# Substitutions in a nanobody modelled against a Flavobacterium putative quinol monooxygenase

The starting design was a 113-residue nanobody (VHH), modelled against a helical surface and an adjoining strand of a putative quinol monooxygenase from Flavobacterium. All structures and binding outcomes described here were computed, and none was measured.

Target sequence: MITVTGTFTVKKNKIEEFQTGTLELQNASLNTDKGCIEYKFHQQQDAPENFFVYEIWDEMASLELHGASQHFNKFSKLLEGNLDKELDIRIYNTI

Starting nanobody: DVQLQASGGGSVQAGGSLRLSCVASQNIDDNWVLGWYRQVPGSQRERVALILEWAILYAGSVEGRFTISRDNAKNSIYLQMNNLKPEDSAVYYCRAVKDEIYWGQGTQVTVSS

Structure prediction before any mutation:
């Protein structure tokens, strides 16, 4: 199993759009992506422009197929031009 | 069905450089997940580098030394390997993912001390 974490900061005028877009991506990933065990977005309590995602996948191949999916590509379009900081994505082997 | 042809392997002394190439038999675009893996005999294939639409990820052991890139017009994936170490010796495989997972045949890289 693998764990993926991601952090990103959106422009403040885009917070509501990202609240909707992250929930759409979360639901599509859980409902349609083979091997998706966990997929959950979070916002920082005192800085809602800061988003965190926690994902668990059964294997690396499942994550790669997710990255090529239509719902992931839709979310990638939302990211374009709307981030204040660089994305930080990390992949871990689950012990 | 997509076929991937890897090339550019060879023998080099430690500290040297090599550039691996992988050509796809079909058009690739930004929606494809592309990567390089490597395998030492008796071990599982390990991820070296991935390109996703929004990020490039490297194995910690190669970060700062290797650069993955793509040229969609040439249907090609590249791995520039600088400051090579004996530990980098392996068979290198390119990988492309869209609807299915496709592997290249592999190209041998041998780094001598």
């Amino acid at each position: 199993m693998i764990t993926v974490t991601g952090t990103f900061t959106v422009k403040k005028n885009k917070i509501e759009e990202f609240q909707t877009g992250t929930l759409e991506l979360q639901n599509a990933s859980l409902n349609t992506d083979k091997g998706c065990i966990e997929y959950k977005f979070h916002q920082q309590q005192d800085a809602p422009e800061n988003f965190f995602v926690y994902e668990i996948w059964d294997e690396m191949a499942s994550l790669e197929l997710h990255g090529a999916s239509q719902h992931f590509n839709k979310f990638s379009k939302l990211l374009e031009g709307n981030l204040d900081k660089e994305l930080d994505i990390r992949i871990y082997n689950t012990i | 069905d997509v076929q991937l042809q890897a090339s550019g392997g060879g023998s080099v002394q430690a500290g040297g450089s090599l550039r691996l190439s992988c050509v796809a038999s079909q058009n690739i675009d930004d929606n494809w997940v592309l990567g390089w893996y490597r395998q030492v005999p008796g071990s599982q294939r390990e991820r070296v580098a991935l390109i996703l639409e929004w990020a490039i990820l490297y194995a910690g052991s190669v970060e700062g030394r290797f650069t993955i890139s793509r040229d969609n017009a040439k249907n090609s994936i590249y791995l520039q390997m600088n400051n090579l170490k004996p530990e980098d010796s392996a068979v290198y495989y390119c990988r492309a993912v869209k609807d299915e997972i496709y592997w290249g045949q592999g190209t041998q890289v041998t780094v001598s001390s």

Residues were numbered sequentially along each chain, not by an antibody scheme. In the binder's CDR1, Asn31 hydrogen-bonded to target Asn73, and Val33 lay against target Glu64, Gly67 and Ala68. In CDR2, Glu53 formed a salt bridge with target Lys77, while Trp54 and Leu57 covered a hydrophobic patch running from target Phe72 to Ile91. Target Glu64 received a hydrogen bond from framework Tyr37 and a salt bridge from Arg95 in CDR3, whose Val97 and Ile101 met target Leu65 and Ala61, respectively.

Each candidate was made from, and compared with, the working design, meaning the best so far. All substitutions were in the binder.

## Leu50Pro

Leu50, in CDR2, grazed target Met60 and Glu64. Proline here was predicted to be unfavorable for binding, and the starting design was kept. The candidate could not be placed confidently on the target. Proline lacks a backbone NH and may have disturbed the start of CDR2.

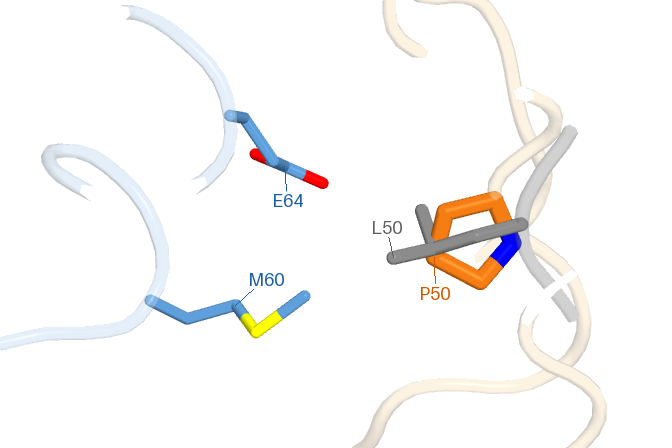
Leu50Pro near target Met60 and Glu64, with the old side chain gray, the new one orange and target residues blue. The close-ups each come from a single predicted structure, whose polar contacts are dashed; the discussion ignores those that don't recur across predictions.

## Asn31Gln and Val97Met

Asn31 hydrogen-bonded to target Asn73, and Val97 rested on target Glu64 and Leu65. Against the working design, predicted binding was weaker, and the pair was dropped. No reliable pose emerged. Both side chains grew longer, and either may have overshot a close contact.

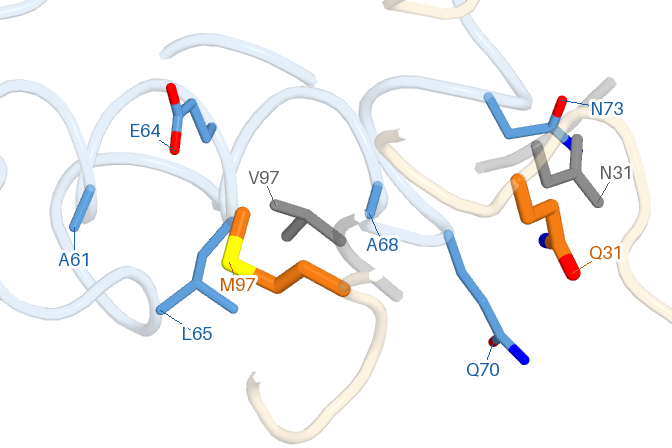
Asn31Gln and Val97Met, with target residues including Glu64, Leu65 and Asn73.

## Asn31Asp and Leu52Gly

Asn31 partnered target Asn73, while Leu52 in CDR2 only brushed target Gly67. The pair weakened the predicted association and was discarded. The binding position was uncertain. Aspartate lacks the amide's hydrogen-bond donor and glycine loosens a loop, so either could have been responsible.

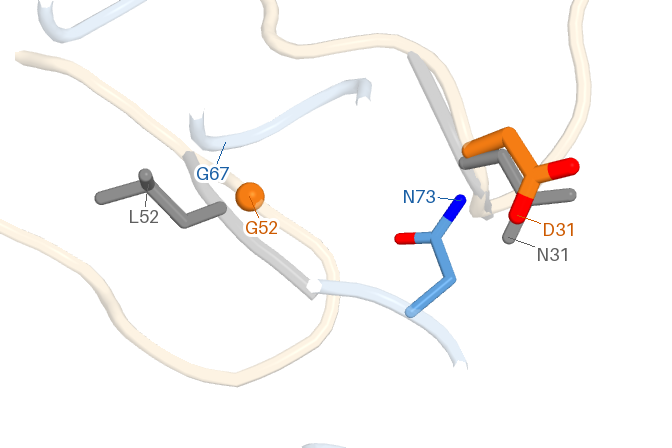
Asn31Asp and Leu52Gly overlaid on the earlier design's pose, with target Gly67 and Asn73.

## Val33His and Lys98Leu

Val33 sat against target Glu64, Gly67 and Ala68, and Lys98 in CDR3 skimmed target Leu65 and Ala68. With both substitutions, the complex was expected to form less readily, so neither was kept. No dependable pose was found, although histidine may have been too bulky so near the target helix.

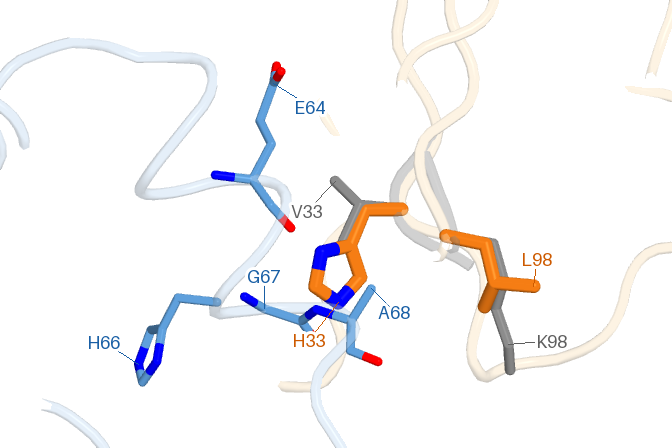
Val33His and Lys98Leu overlaid on the earlier design's pose, with target Glu64, His66, Gly67 and Ala68.

## Leu50Gly

Leu50 had marginal contact with target Met60 and Glu64. Glycine was computed to be unfavorable and was not retained. The pose was again unresolved. Together with the proline result, this suggested that a sizeable hydrophobic side chain here supported the binder's own structure.

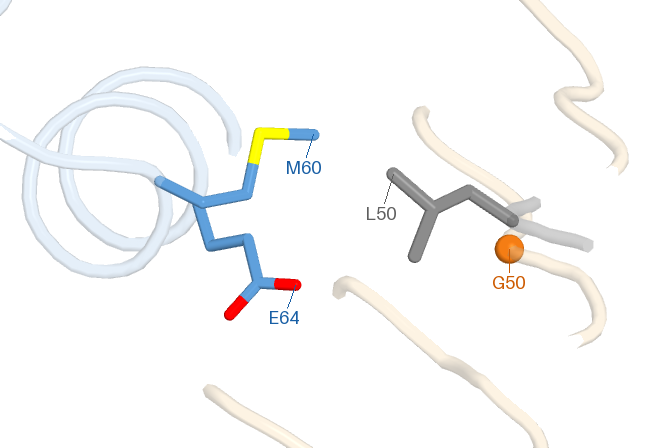
Leu50Gly near target Met60 and Glu64.

## Leu52Ser and Asp99Met

Leu52 lightly touched target Gly67, as Asp99 in CDR3 did target Leu65. Predicted binding was weaker than for the working design, which stayed unchanged. The candidate had no well-defined placement, and the loss of such faint contacts did not explain the result.

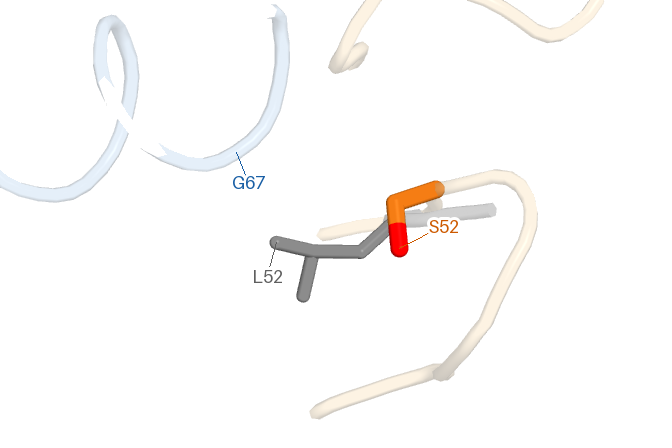
Leu52Ser overlaid on the earlier design's pose, with target Gly67.

## Trp54Leu and Arg95Lys

Trp54 lay against target Phe72, Leu87 and Ile89 and hydrogen-bonded to target Ser76, while Arg95 paired with target Glu64. The substitutions strengthened the predicted association, and this candidate became the working design.

Lys95 preserved the salt bridge. Leu54 gave up the hydrogen bond and Ile89, contacting target Phe72, Ser76, Leu79 and Leu87. A smaller, flexible side chain may have suited this patch better, though the candidate did not separate the two effects.

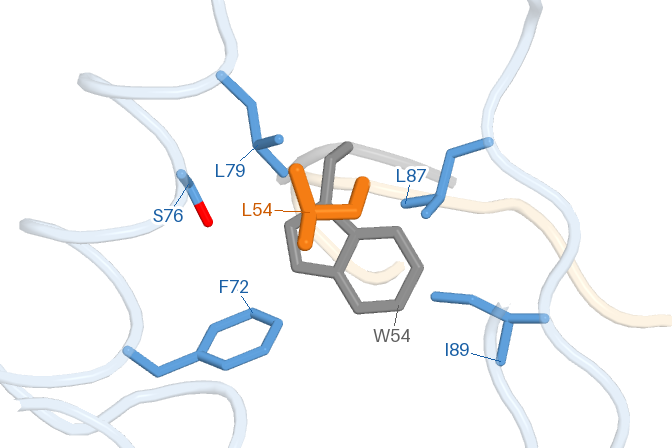
Trp54Leu among target Phe72, Ser76, Leu79, Leu87 and Ile89.

## Val33Ile and Asp99Pro

Val33 nestled against target Glu64, Gly67 and Ala68, and Asp99 grazed target Leu65. The altered complex was expected to form far less readily, and the pair was rejected. No trustworthy pose was obtained. An extra carbon may have crowded the target helix, or proline may have distorted CDR3.

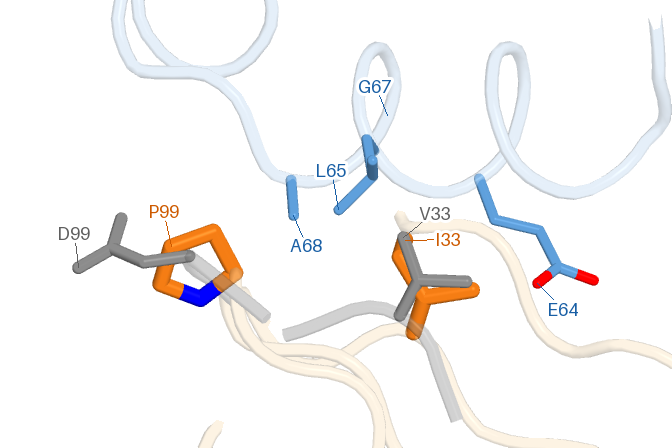
Val33Ile and Asp99Pro beside target Glu64, Leu65, Gly67 and Ala68.

## Glu53His

In the working design, Glu53 touched target Ser76 and lay near the like charge of target Glu80. Histidine was predicted to be highly favorable and was carried forward.

His53 hydrogen-bonded to target Asn73 and the backbone of target Gly67, and its ring met target Phe72, Asn73 and Ser76. Binder Leu52 settled against target Gly67 and Phe72, while binder Leu54 shifted from target Ser76 to Glu80. This single substitution probably both relieved repulsion and supplied a polar ring suited to the site.

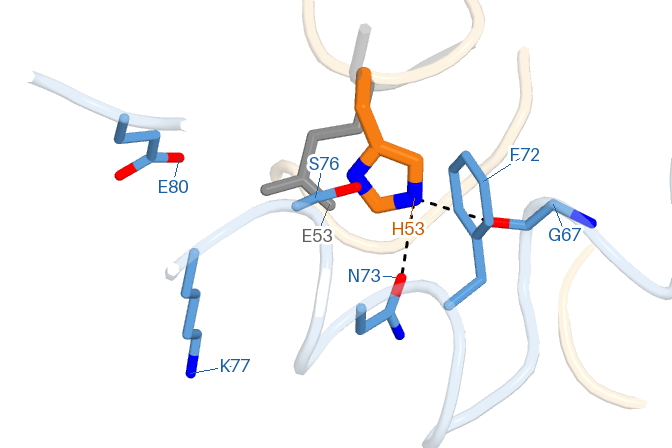
Glu53His with target Gly67, Phe72, Asn73, Ser76, Lys77 and Glu80.

## Val33Gly and Leu57Phe

Val33 contacted target Glu64, Gly67 and Ala68, and Leu57 lay on target Ile89 and Ile91. Compared with the working design, modelled binding was much weaker, and both were discarded.

Phe57 kept both partners, but Gly33 retained only a faint touch on target Ala68. Binder Leu52 lost target Gly67 and Phe72, and binder Leu54 lost target Glu80. A gap left by valine was a plausible, unproven cause.

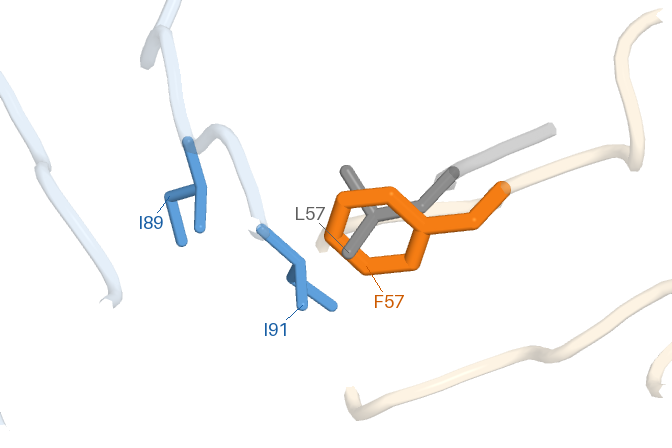
Leu57Phe beside target Ile89 and Ile91.

## Leu54Thr and Asp99Asn

Leu54 now rested on target Leu79 and Glu80, and Asp99 brushed target Leu65. The pair weakened the predicted association and was not adopted. Asn99 behaved much like aspartate, whereas Thr54 made no consistent target contact, probably being too short and polar for the patch.

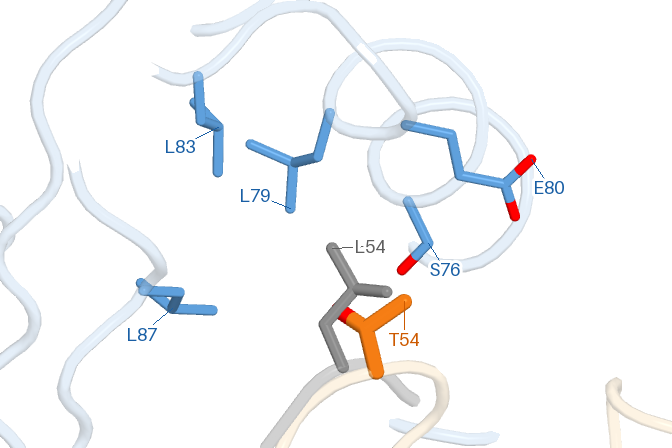
Leu54Thr near target Ser76, Leu79, Glu80, Leu83 and Leu87.

## Val97Leu and Asp99Asn

Val97 lay against target Glu64 and Leu65, with Asp99 at the edge of the latter. The resulting complex was expected to form less readily, and the working design stood.

Leu97 kept both partners, but Asn99 had no stable contact. Binder Ala55, Lys95 and Ile101 lost packing against target Ile89, Glu64 and Ala61, respectively. Binder His53 reached target Lys77, but binder Asp30 approached the like-charged target Glu80. The larger leucine may have tilted the binder.

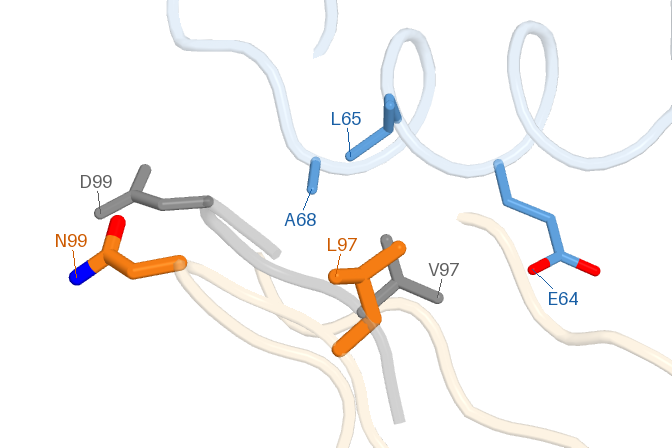
Val97Leu and Asp99Asn near target Glu64, Leu65 and Ala68.

## Leu54Phe and Val97Phe

Leu54 met target Leu79 and Glu80, and Val97 met target Glu64 and Leu65. Two phenylalanines were computed to be highly unfavorable and were dropped. The binder could not be positioned with confidence, perhaps because one or both rings exceeded the available space.

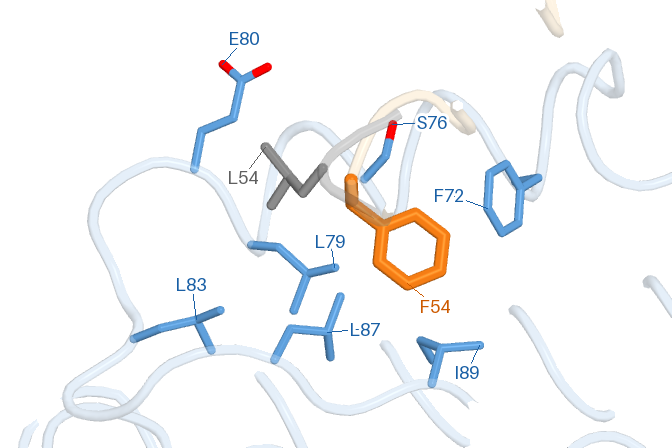
Leu54Phe with surrounding target residues including Phe72, Leu79, Glu80 and Leu87.

## Leu52His and Asp99Ser

Leu52 lay against target Gly67 and Phe72, and Asp99 skimmed target Leu65. Predicted binding was far weaker than for the working design, so neither was kept.

His52 touched target Phe72 and hydrogen-bonded to target Asn73 and the Gly67 backbone, while Ser99 remained peripheral. Binder Leu54 moved from target Glu80 to Phe72, Ser76 and Leu87, and binder Ala55 and Leu57 both lost target Ile89. His52 may have competed for His53's partners and displaced CDR2.

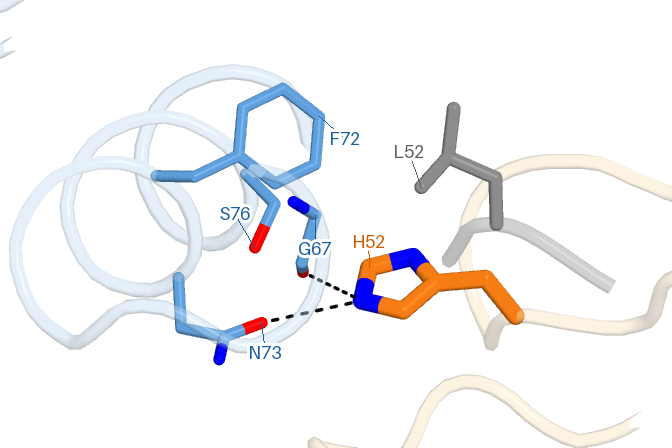
Leu52His with target Gly67, Phe72, Asn73 and Ser76.

## Leu54Trp

Leu54 contacted target Leu79 and Glu80. Restoring the original tryptophan weakened the predicted association, and leucine was retained. Trp54 touched only target Leu79, and binder Ala55 lost target Ile89. This isolated a preference for leucine, at least alongside His53, probably because the bulky ring held the loop away.

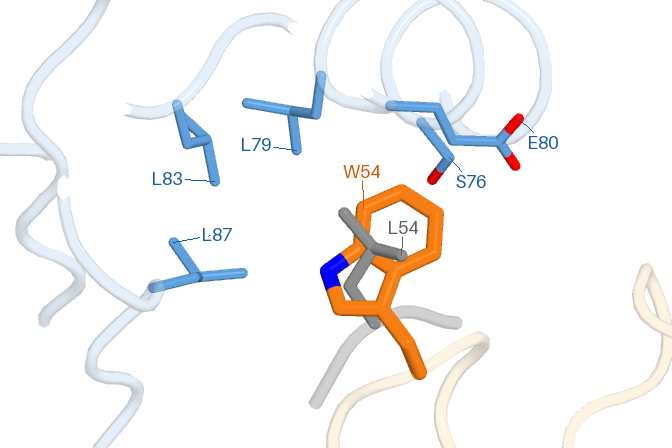
Leu54Trp near target Ser76, Leu79, Glu80, Leu83 and Leu87.

## Val33Leu and Leu54Ile

Val33 covered target Glu64, Gly67 and Ala68, and Leu54 touched target Leu79 and Glu80. With these substitutions, the complex was expected to form much less readily, and both were rejected.

Leu33 lost target Ala68. Ile54 added target Leu87 to its contacts, but binder Ala55 lost target Ile89. These modest shifts did not fully explain so large a decline, although side-chain shape may have mattered at either position.

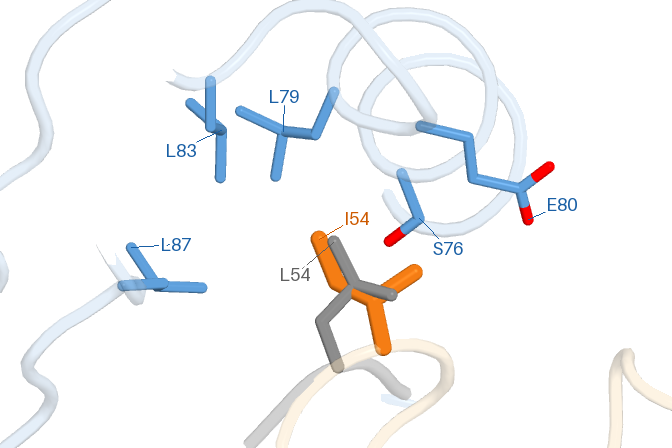
Leu54Ile near target Ser76, Leu79, Glu80, Leu83 and Leu87.

## Leu50Ile and Leu57Pro

Leu50 now pressed against target Glu64, and Leu57 lay on target Ile89 and Ile91. The pair was predicted to be favorable, and the candidate became the working design.

Ile50 lightly touched target Met60, Glu64 and Ile91, and Pro57 kept only target Ile91. Binder Arg47 gained target Ile91 and binder Ala55 gained target Leu87, while binder Leu52 lost target Gly67 and Phe72. The binder may have settled closer to the target strand, but neither substitution could be credited alone.

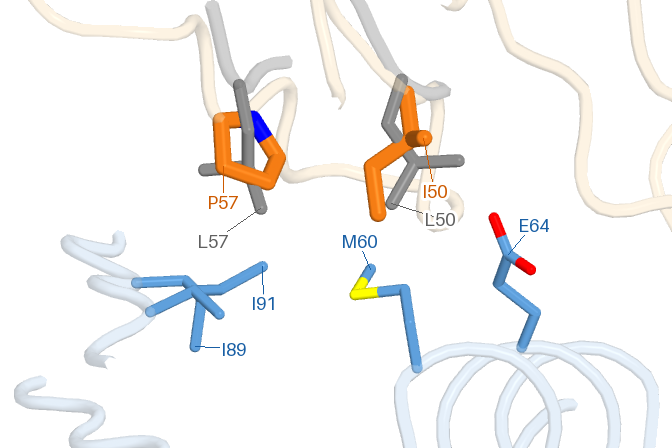
Leu50Ile and Leu57Pro with target Met60, Glu64, Ile89 and Ile91.

## The resulting design

The best design overall carried Leu50Ile, Glu53His, Trp54Leu, Leu57Pro and Arg95Lys. Its interface was modelled with confidence, and its predicted binding was far better than that of the starting design.

Final nanobody: DVQLQASGGGSVQAGGSLRLSCVASQNIDDNWVLGWYRQVPGSQRERVAIILHLAIPYAGSVEGRFTISRDNAKNSIYLQMNNLKPEDSAVYYCKAVKDEIYWGQGTQVTVSS

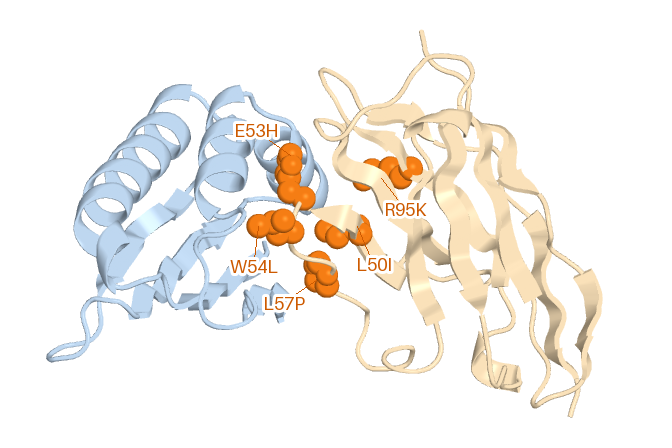
The whole final complex, with the target pale blue, the binder pale orange and side chains that differ from the start as orange spheres.

## What the predictions favored at this target

Around target Gly67, Phe72 and Asn73, the predictions favored histidine at binder position 53, a hydrogen-bonding ring in place of an acid near target Glu80. Binder Asn31 supplied another hydrogen bond to target Asn73. Target Glu64 was served by binder Tyr37 and a positive charge at position 95.

The remaining positions appeared to need closely fitted hydrophobic side chains: leucine at 54 against target Leu79, Ala55 and Pro57 along target Leu87, Ile89 and Ile91, and Val33, Val97 and Ile101 on the target helix spanning Ala61 to Ala68.

The predictions argued against proline or glycine at binder position 50, where leucine and isoleucine were accommodated, and against tryptophan at 54. Every candidate replacing binder Asn31, Val33, Leu52, Val97 or Asp99 also fared worse, although each carried two substitutions, leaving individual effects uncertain. Added bulk or new hydrogen bonds were not favored where they came with lost packing nearby.